# A nanobody against the strands of a bacterial single-stranded DNA-binding protein

A phenylalanine sits on one of the β-strands of this bacterial single-stranded DNA-binding protein, offering a flat, nonpolar ring to an approaching partner. The surrounding surface mixes methionines, threonines and charged side chains.

Target sequence: MNINQLVVAGRLTKDAENSQTQKGTSMSKFRLAVNDRRNDDTLFLNVLCFGKMAEALGPHLNKGLLVGVQGKLKIDDYEDKEGVKRTSVCVMADDISLGPKNGDGASKSKSSESSDESVPF

Starting binder, a nanobody of 119 residues: QVQLVESGGGLVQAGGSLRLSCAASGSIGGLNIMGWYRQAPGKQRELVAAINSGGGTLYADSVKGRFTISRDNAKNTVYLQMNSLKPGDTAVYYCNLERYFFDYIRDYWGQGTQVTVSS

Structure prediction before any mutation:
């Protein structure tokens, strides 16, 4: 059984960082603040996406925008080039839905052409 | 920490076939792309083919239809099946692994394996 799915909604803490891999694949990364109203607490999640979704949505992923993210949780241990052990935790986005831009009732801009792009390219 | 070991290069006549293998030692979980670059004498290294951890592939135009990349995630191994080889395919072929983390990209290169296609 292979189940790894995470669905969250939150607001960007900063504008997304948009870049390309060495192979020319678009990459967008950002951090969400996800409120837990039961505990008056905030969960911070790193989100990474690649490909057509990153290319199409990256320029629109600005600080404060409400987004919904469906994707896969990735937790990776690695050693950097200085030999320091590190842990990377992020959501690999399969789909991103843009919420209204601080507006009430404004139609959200949804890039529903995004495919399942949970890996680079 | 991670090392790439290539095998399968050699001398082959035009029209022949070779299969390259590249095995990654160590843990390479998470998002990654494995692939092959080649460099002929006096030329720049060029991408030949790449395959991501989810099975998506990318090929240089010069090899489409002749080369097939595949991977075995359980063995952390990538394969390049090279068919209908031409003298122009003569080069040193380098395995590449690119690992993606949220705030860091780490890549690794093999030592290269010579492929020589005689006419």
């Amino acid at each position: 059984m292979n189940i790894n799915q995470l669905v969250v909604a939150g607001r960007l803490t900063k504008d997304a960082e948009n870049s390309q891999t060495q192979k020319g694949t678009s990459m967008s990364k950002f951090r969400l603040a996800v409120n837990d109203r039961r505990n008056d607490d905030t969960l911070f999640l790193n989100v990474l996406c690649f490909g057509k979704m990153a290319e199409a949505l990256g320029p629109h992923l600005n600080k404060g925008l409400l987004v919904g993210v469906q994707g896969k949780l990735k937790i990776d241990d690695y050693e950097d080039k200085e030999g320091v052990k590190r842990t990377s935790v992020c959501v690999m986005a399969d789909d991103i839905s843009l919420g209204p831009k601080n507006g009430d009732g404004a139609s959200k801009s949804k890039s529903s052409e995004s495919s399942d792009e949970s890996v680079p390219f | 920490q991670v090392q790439l070991v290539e095998s399968g290069g050699g001398l082959v006549q035009a029209g022949g076939s070779l299969r390259l293998s590249c095995a990654a030692s160590g843990s390479i979980g998470g998002l990654n792309i494995m692939g092959w670059y080649r460099q002929a004498p006096g030329k720049q290294r060029e991408l030949v083919a790449a395959i991501n951890s989810g099975g998506g592939t990318l090929y240089a135009d010069s090899v489409k239809g002749r080369f097939t990349i595949s991977r075995d995630n359980a063995k952390n191994t990538v394969y390049l099946q090279m068919n209908s080889l031409k003298p122009g395919d003569t080069a040193v072929y380098y395995c590449n692994l690119e690992r993606y983390f949220f705030d860091y990209i780490r890549d690794y290169w093999g030592q290269g394996t010579q492929v020589t296609v005689s006419s």

Residues are numbered sequentially along each chain, not by an antibody scheme, which makes that phenylalanine the target's F50. All structures and effects described here are predictions from a structural model, plausible but untested by experiment.

## The CDR1 and CDR3 loops

The first variant carries Y100→H in the binder's CDR3. The starting design has no reliable placement on the target, so Y100 has no contacts to report. Predicted binding stays put. The smaller, more polar ring leaves the placement uncertain, and the mutation is dropped.

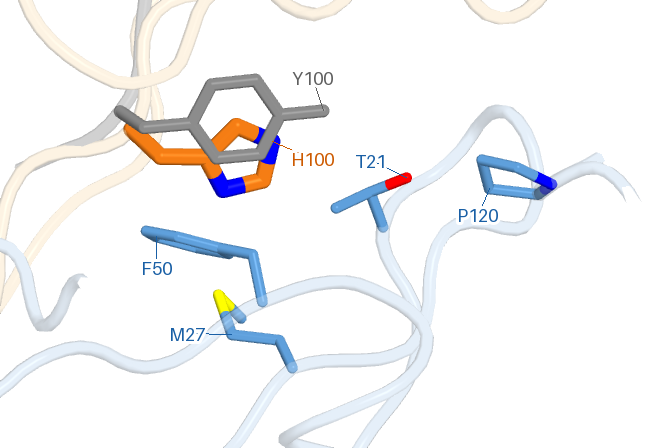
Y100→H near target T21, M27 and F50, with the old side chain in gray, the new one in orange and target residues in blue. The close-ups each come from a single predicted structure, whose polar contacts are dashed; the description keeps to bonds found in a majority of the models.

G29→D/I105→L changes CDR1 and CDR3 of the same unplaced binder. The modelled interaction is essentially unaffected. There is still no dependable binding geometry, and the starting design stands.

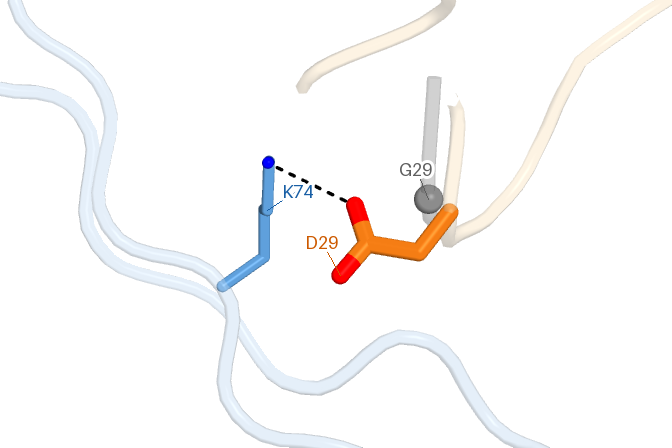
G29→D near target K74, with the old binder laid onto the new pose.

L31→Y replaces a CDR1 leucine, likewise without assignable contacts. This variant is predicted to be a better binder and becomes the best design so far. The nanobody now takes a definite position, with its Y31 against target F50. A broad aromatic side chain probably matches that ring better than a branched leucine does.

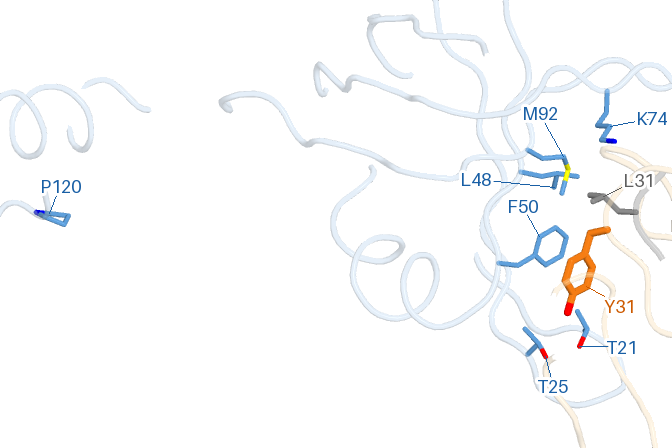
L31→Y among target residues including L48, F50 and M92.

G30→T/Y104→F alters a glycine that grazes target K74 and D76, and a tyrosine that rests on target Y78 and D80 while hydrogen-bonding to the backbone of K81. The pair destabilizes the modelled complex and is discarded. F104 keeps only Y78, and T30 has no steady partner. Contacts shift elsewhere too, with binder Y31 leaving F50 for K74. The cause could be the missing hydroxyl or the loss of glycine's flexibility.

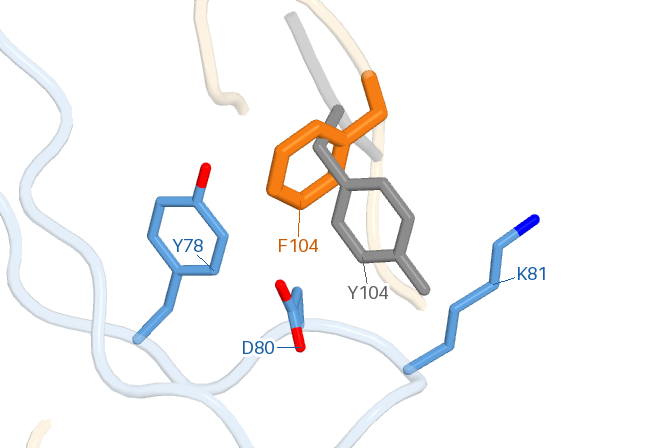
Y104→F beside target Y78, D80 and K81.

Y100→F removes the hydroxyl from a binder residue that lies against target T21, M27 and F50 and hydrogen-bonds to the backbone of Q22. Computed binding holds about level. F100 loses the bond but keeps the packing, which suggests that the ring matters more than the hydroxyl. The best design so far retains tyrosine.

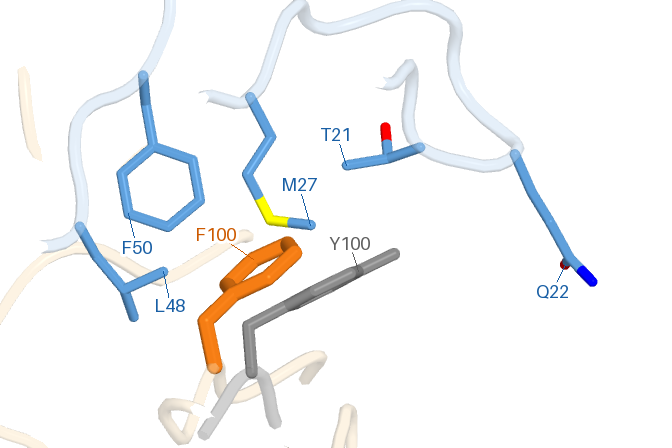
Y100→F with target T21, Q22, M27 and F50.

Y31→L/N96→S restores the original leucine at the binder position facing F50 and shortens an asparagine that brushes target K23. The predicted interaction suffers badly, and neither mutation is kept. The binder again has no settled position. Losing Y31 is the likely cause, given how the starting design behaves, although S96 may contribute.

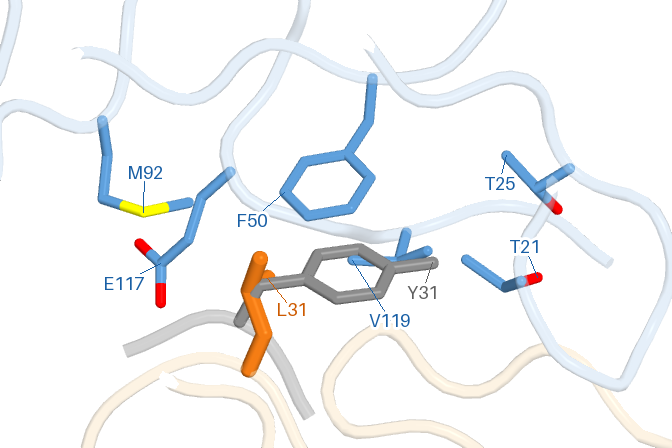
Y31→L near target T21, T25, F50 and M92.

## The target's T21–T25 segment and neighboring strands

I33→E/I105→T replaces two binder isoleucines, the first touching target K23 and the second lacking a steady contact. The variant is expected to bind better, and both mutations join Y31 in the best design so far. E33 hydrogen-bonds to target T21 and T25 and lies against T21 and K23. That lysine gains contact with binder L47 and trades a hydrogen bond with Y37 for one with N96, while a salt bridge from binder D107 to target K81 disappears. A carboxylate suits threonine hydroxyls, so E33 is the plausible source of the gain, though it is not tested alone.

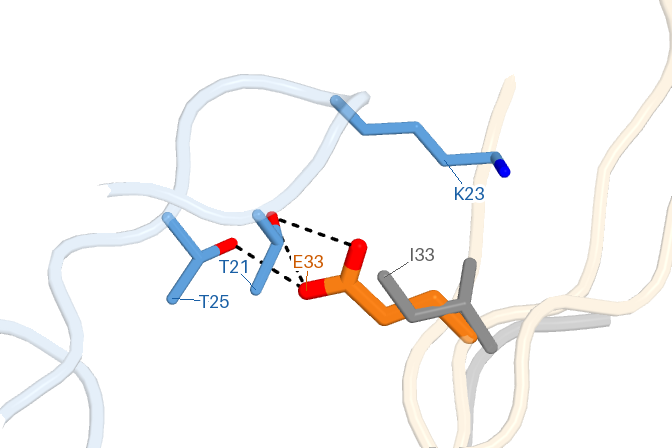
I33→E beside target T21, K23 and T25.

Y31→K/F102→V removes two rings from the binder. Y31 now covers target F50 and M92, while F102 nestles among target K29, F30, N46, V47 and L48 and makes a backbone hydrogen bond to K29. The computed complex is strongly destabilized, and the variant is set aside. No trustworthy placement remains, presumably because two packing sites are disturbed at once.

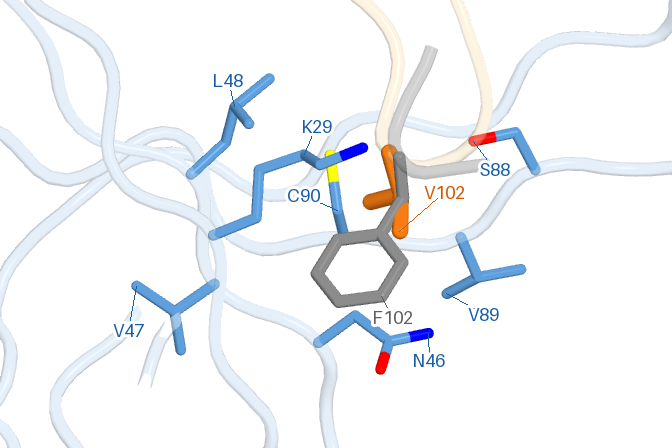
F102→V with target K29, N46, V47 and L48.

G29→N/Y31→Q changes a glycine in glancing contact with target D76, along with the tyrosine on F50 and M92. Predicted binding goes down, so neither mutation is carried forward. N29 finds no steady partner. Q31 still reaches F50 and M92, but binder Y100 loses M27 and its bond to Q22. A flexible amide may be a poor substitute for a ring on this nonpolar patch.

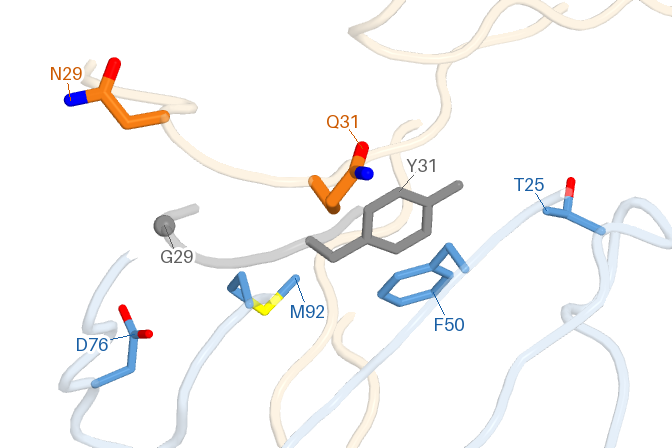
G29→N/Y31→Q with target F50, D76 and M92.

E33→M/F101→Y replaces the glutamate bonded to target T21 and T25 and adds a hydroxyl to a ring lying on target D76, Y78 and S88. The modelled interaction suffers, and the pair is dropped. Y101 keeps the same neighbors, whereas M33 touches only K23, and binder Y100 again loses M27 and Q22. Methionine cannot reproduce the bonds to the threonines, which is the likeliest explanation.

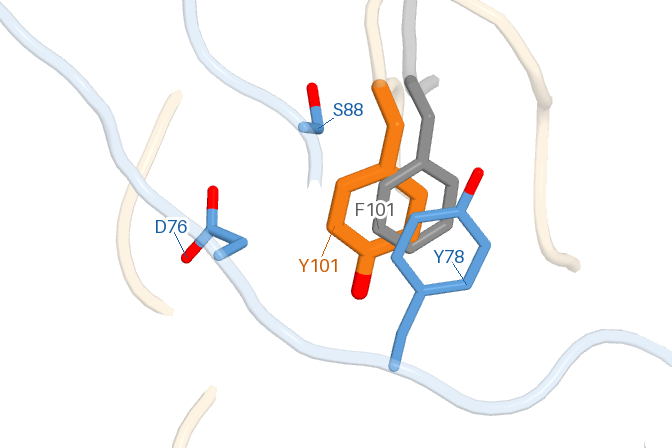
F101→Y beside target D76, Y78 and S88.

## The strand surface from F50 to S88

L58→T/D103→Q alters binder residues that only skim target K23 and Y78, respectively. The variant is predicted to bind about as well as the best design so far, which stays unchanged. T58 remains marginal, and Q103 forms a hydrogen bond to target S88. Any benefit may be offset as binder F101 loses Y78 and Y104 loses D80.

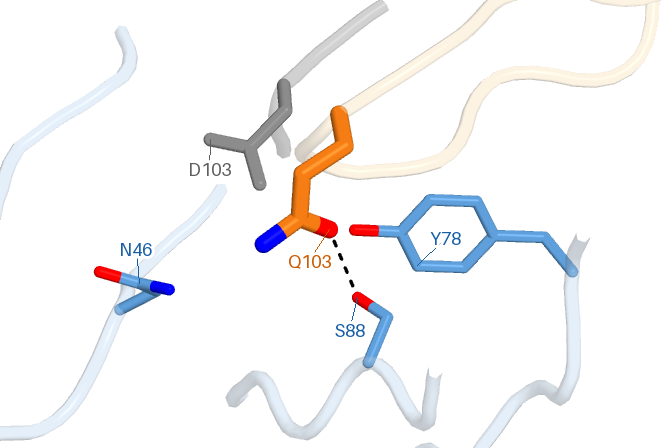
D103→Q with target N46, Y78 and S88.

Y31→K, now alone, replaces the ring on target F50 and M92. It destabilizes the predicted complex and is not kept. K31 still touches both residues, but binder Y100 loses its M27 contact and Q22 bond. A charged, flexible chain probably covers the patch less well than tyrosine. The decline is milder than with Y31→K/F102→V, which implies that F102→V adds damage of its own there.

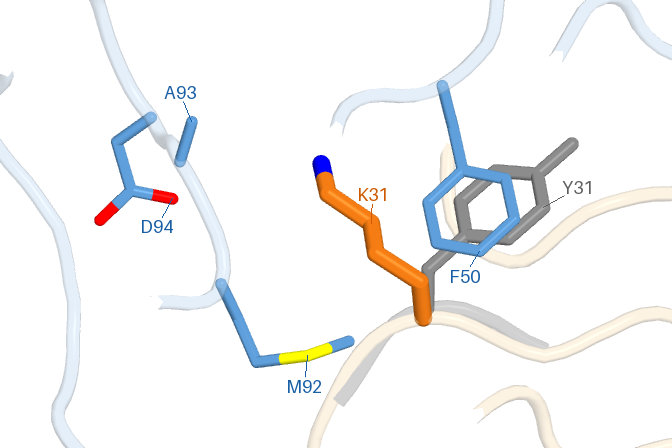
Y31→K near target F50 and M92, with the old binder laid onto the new pose.

G29→S gives a small side chain to the binder position that grazes target D76. Computed binding stays where it is, and glycine is retained. S29 does hydrogen-bond to D76, but such a bond may do little more than replace bonds to water.

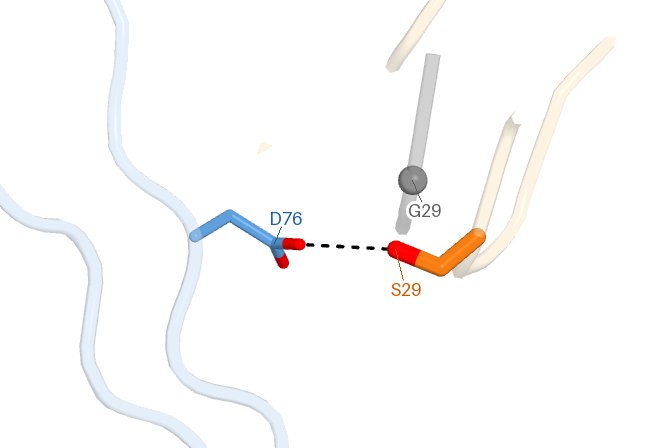
G29→S beside target D76.

Y31→I/F102→W changes the tyrosine on F50 and M92 and enlarges the ring lodged among target K29, F30 and N46 to L48. The interaction is predicted to suffer, and both mutations are discarded. I31 touches L48 as well as F50 and M92. W102 gains a backbone hydrogen bond to target S88 but loses V47, and binder Y100 loses its bond to Q22. These contacts do not clearly explain the decline, and either mutation could be responsible.

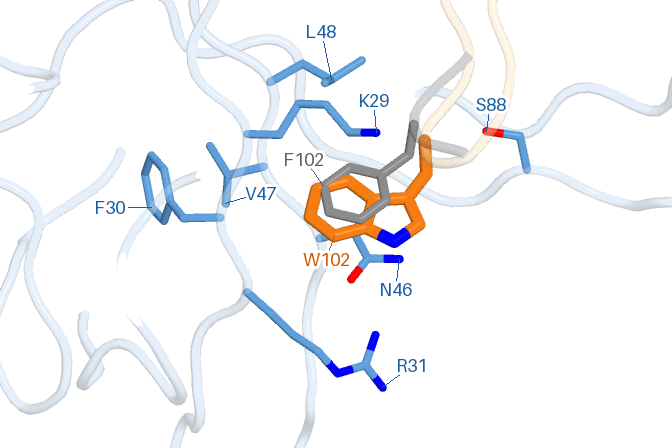
F102→W among target K29, F30, N46, V47, L48 and S88.

F101→Y, by itself, modifies the ring on target D76, Y78 and S88. In the model this variant is about as good a binder as the best design so far, and F101 stays. Y101 has the same partners, while binder F102 gains a backbone bond to S88 and Y100 loses its bond to Q22. This tolerance points to E33→M as the harmful half of E33→M/F101→Y.

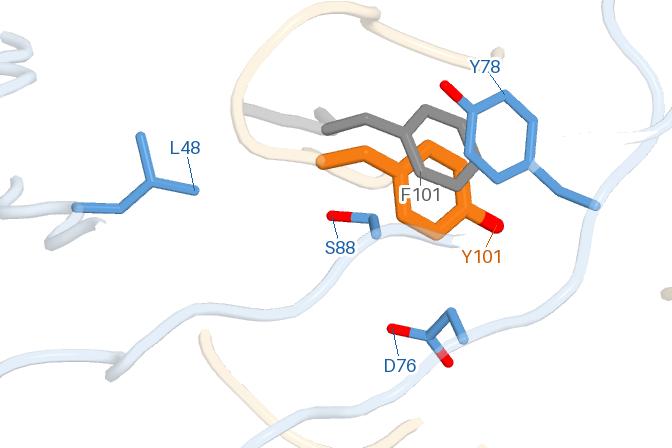
F101→Y with target L48, D76, Y78 and S88.

## The target's loop at Q22 and K23

L58→N/Y100→F changes a CDR2 leucine at the fringe of target K23, and the tyrosine that rests on T21, M27 and F50 and bonds to the Q22 backbone. The pair stabilizes the computed complex and is carried forward. N58 hydrogen-bonds to the backbone of K23 and F100 preserves the ring's packing, although binder E33 and Y37 no longer lean on K23. Because Y100→F alone makes little difference in an earlier design, N58 is the likelier contributor, but the two are not separated in this background.

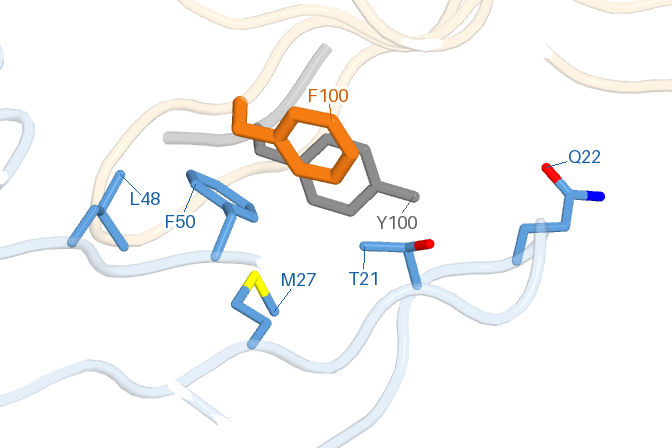
Y100→F among target T21, Q22, M27, L48 and F50.

## The interface as a whole

The best design overall carries L31→Y/I33→E/L58→N/Y100→F/I105→T. It is predicted to bind far better than the starting nanobody, through a confidently modelled interface.

Final sequence: QVQLVESGGGLVQAGGSLRLSCAASGSIGGYNEMGWYRQAPGKQRELVAAINSGGGTNYADSVKGRFTISRDNAKNTVYLQMNSLKPGDTAVYYCNLERFFFDYTRDYWGQGTQVTVSS

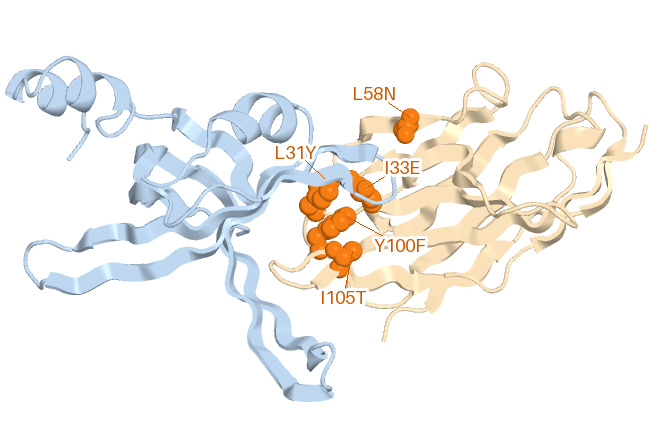
The whole final complex, with the target in pale blue, the binder in pale orange and side chains that differ from the start as orange spheres.

On the target's strands, the predictions favor aromatic side chains. Binder position 31 does best with tyrosine against F50 and M92. Position 100 accepts phenylalanine or tyrosine against T21, M27 and F50, and phenylalanine suits position 102, among K29, F30, N46, V47 and L48. Binder F101 and Y104 extend the contact to target D76 and Y78, and binder R99 forms a salt bridge with D76, though close to the like charge of K74.

Around the target's loop, the predictions favor polar partners: glutamate at binder position 33 for T21 and T25, and probably asparagine at 58 for the K23 backbone. The same lysine is held by a hydrogen bond from binder N96, a salt bridge from E98 and packing from L47 and A50.

The models argue against aliphatic or flexible polar side chains at 31, methionine at 33 and valine at 102. They also cast doubt on T30, W102 and F104, each seen only alongside another mutation. An added hydrogen bond is not enough in itself, since the variants that gain one to target D76 or S88 show no improvement in predicted binding.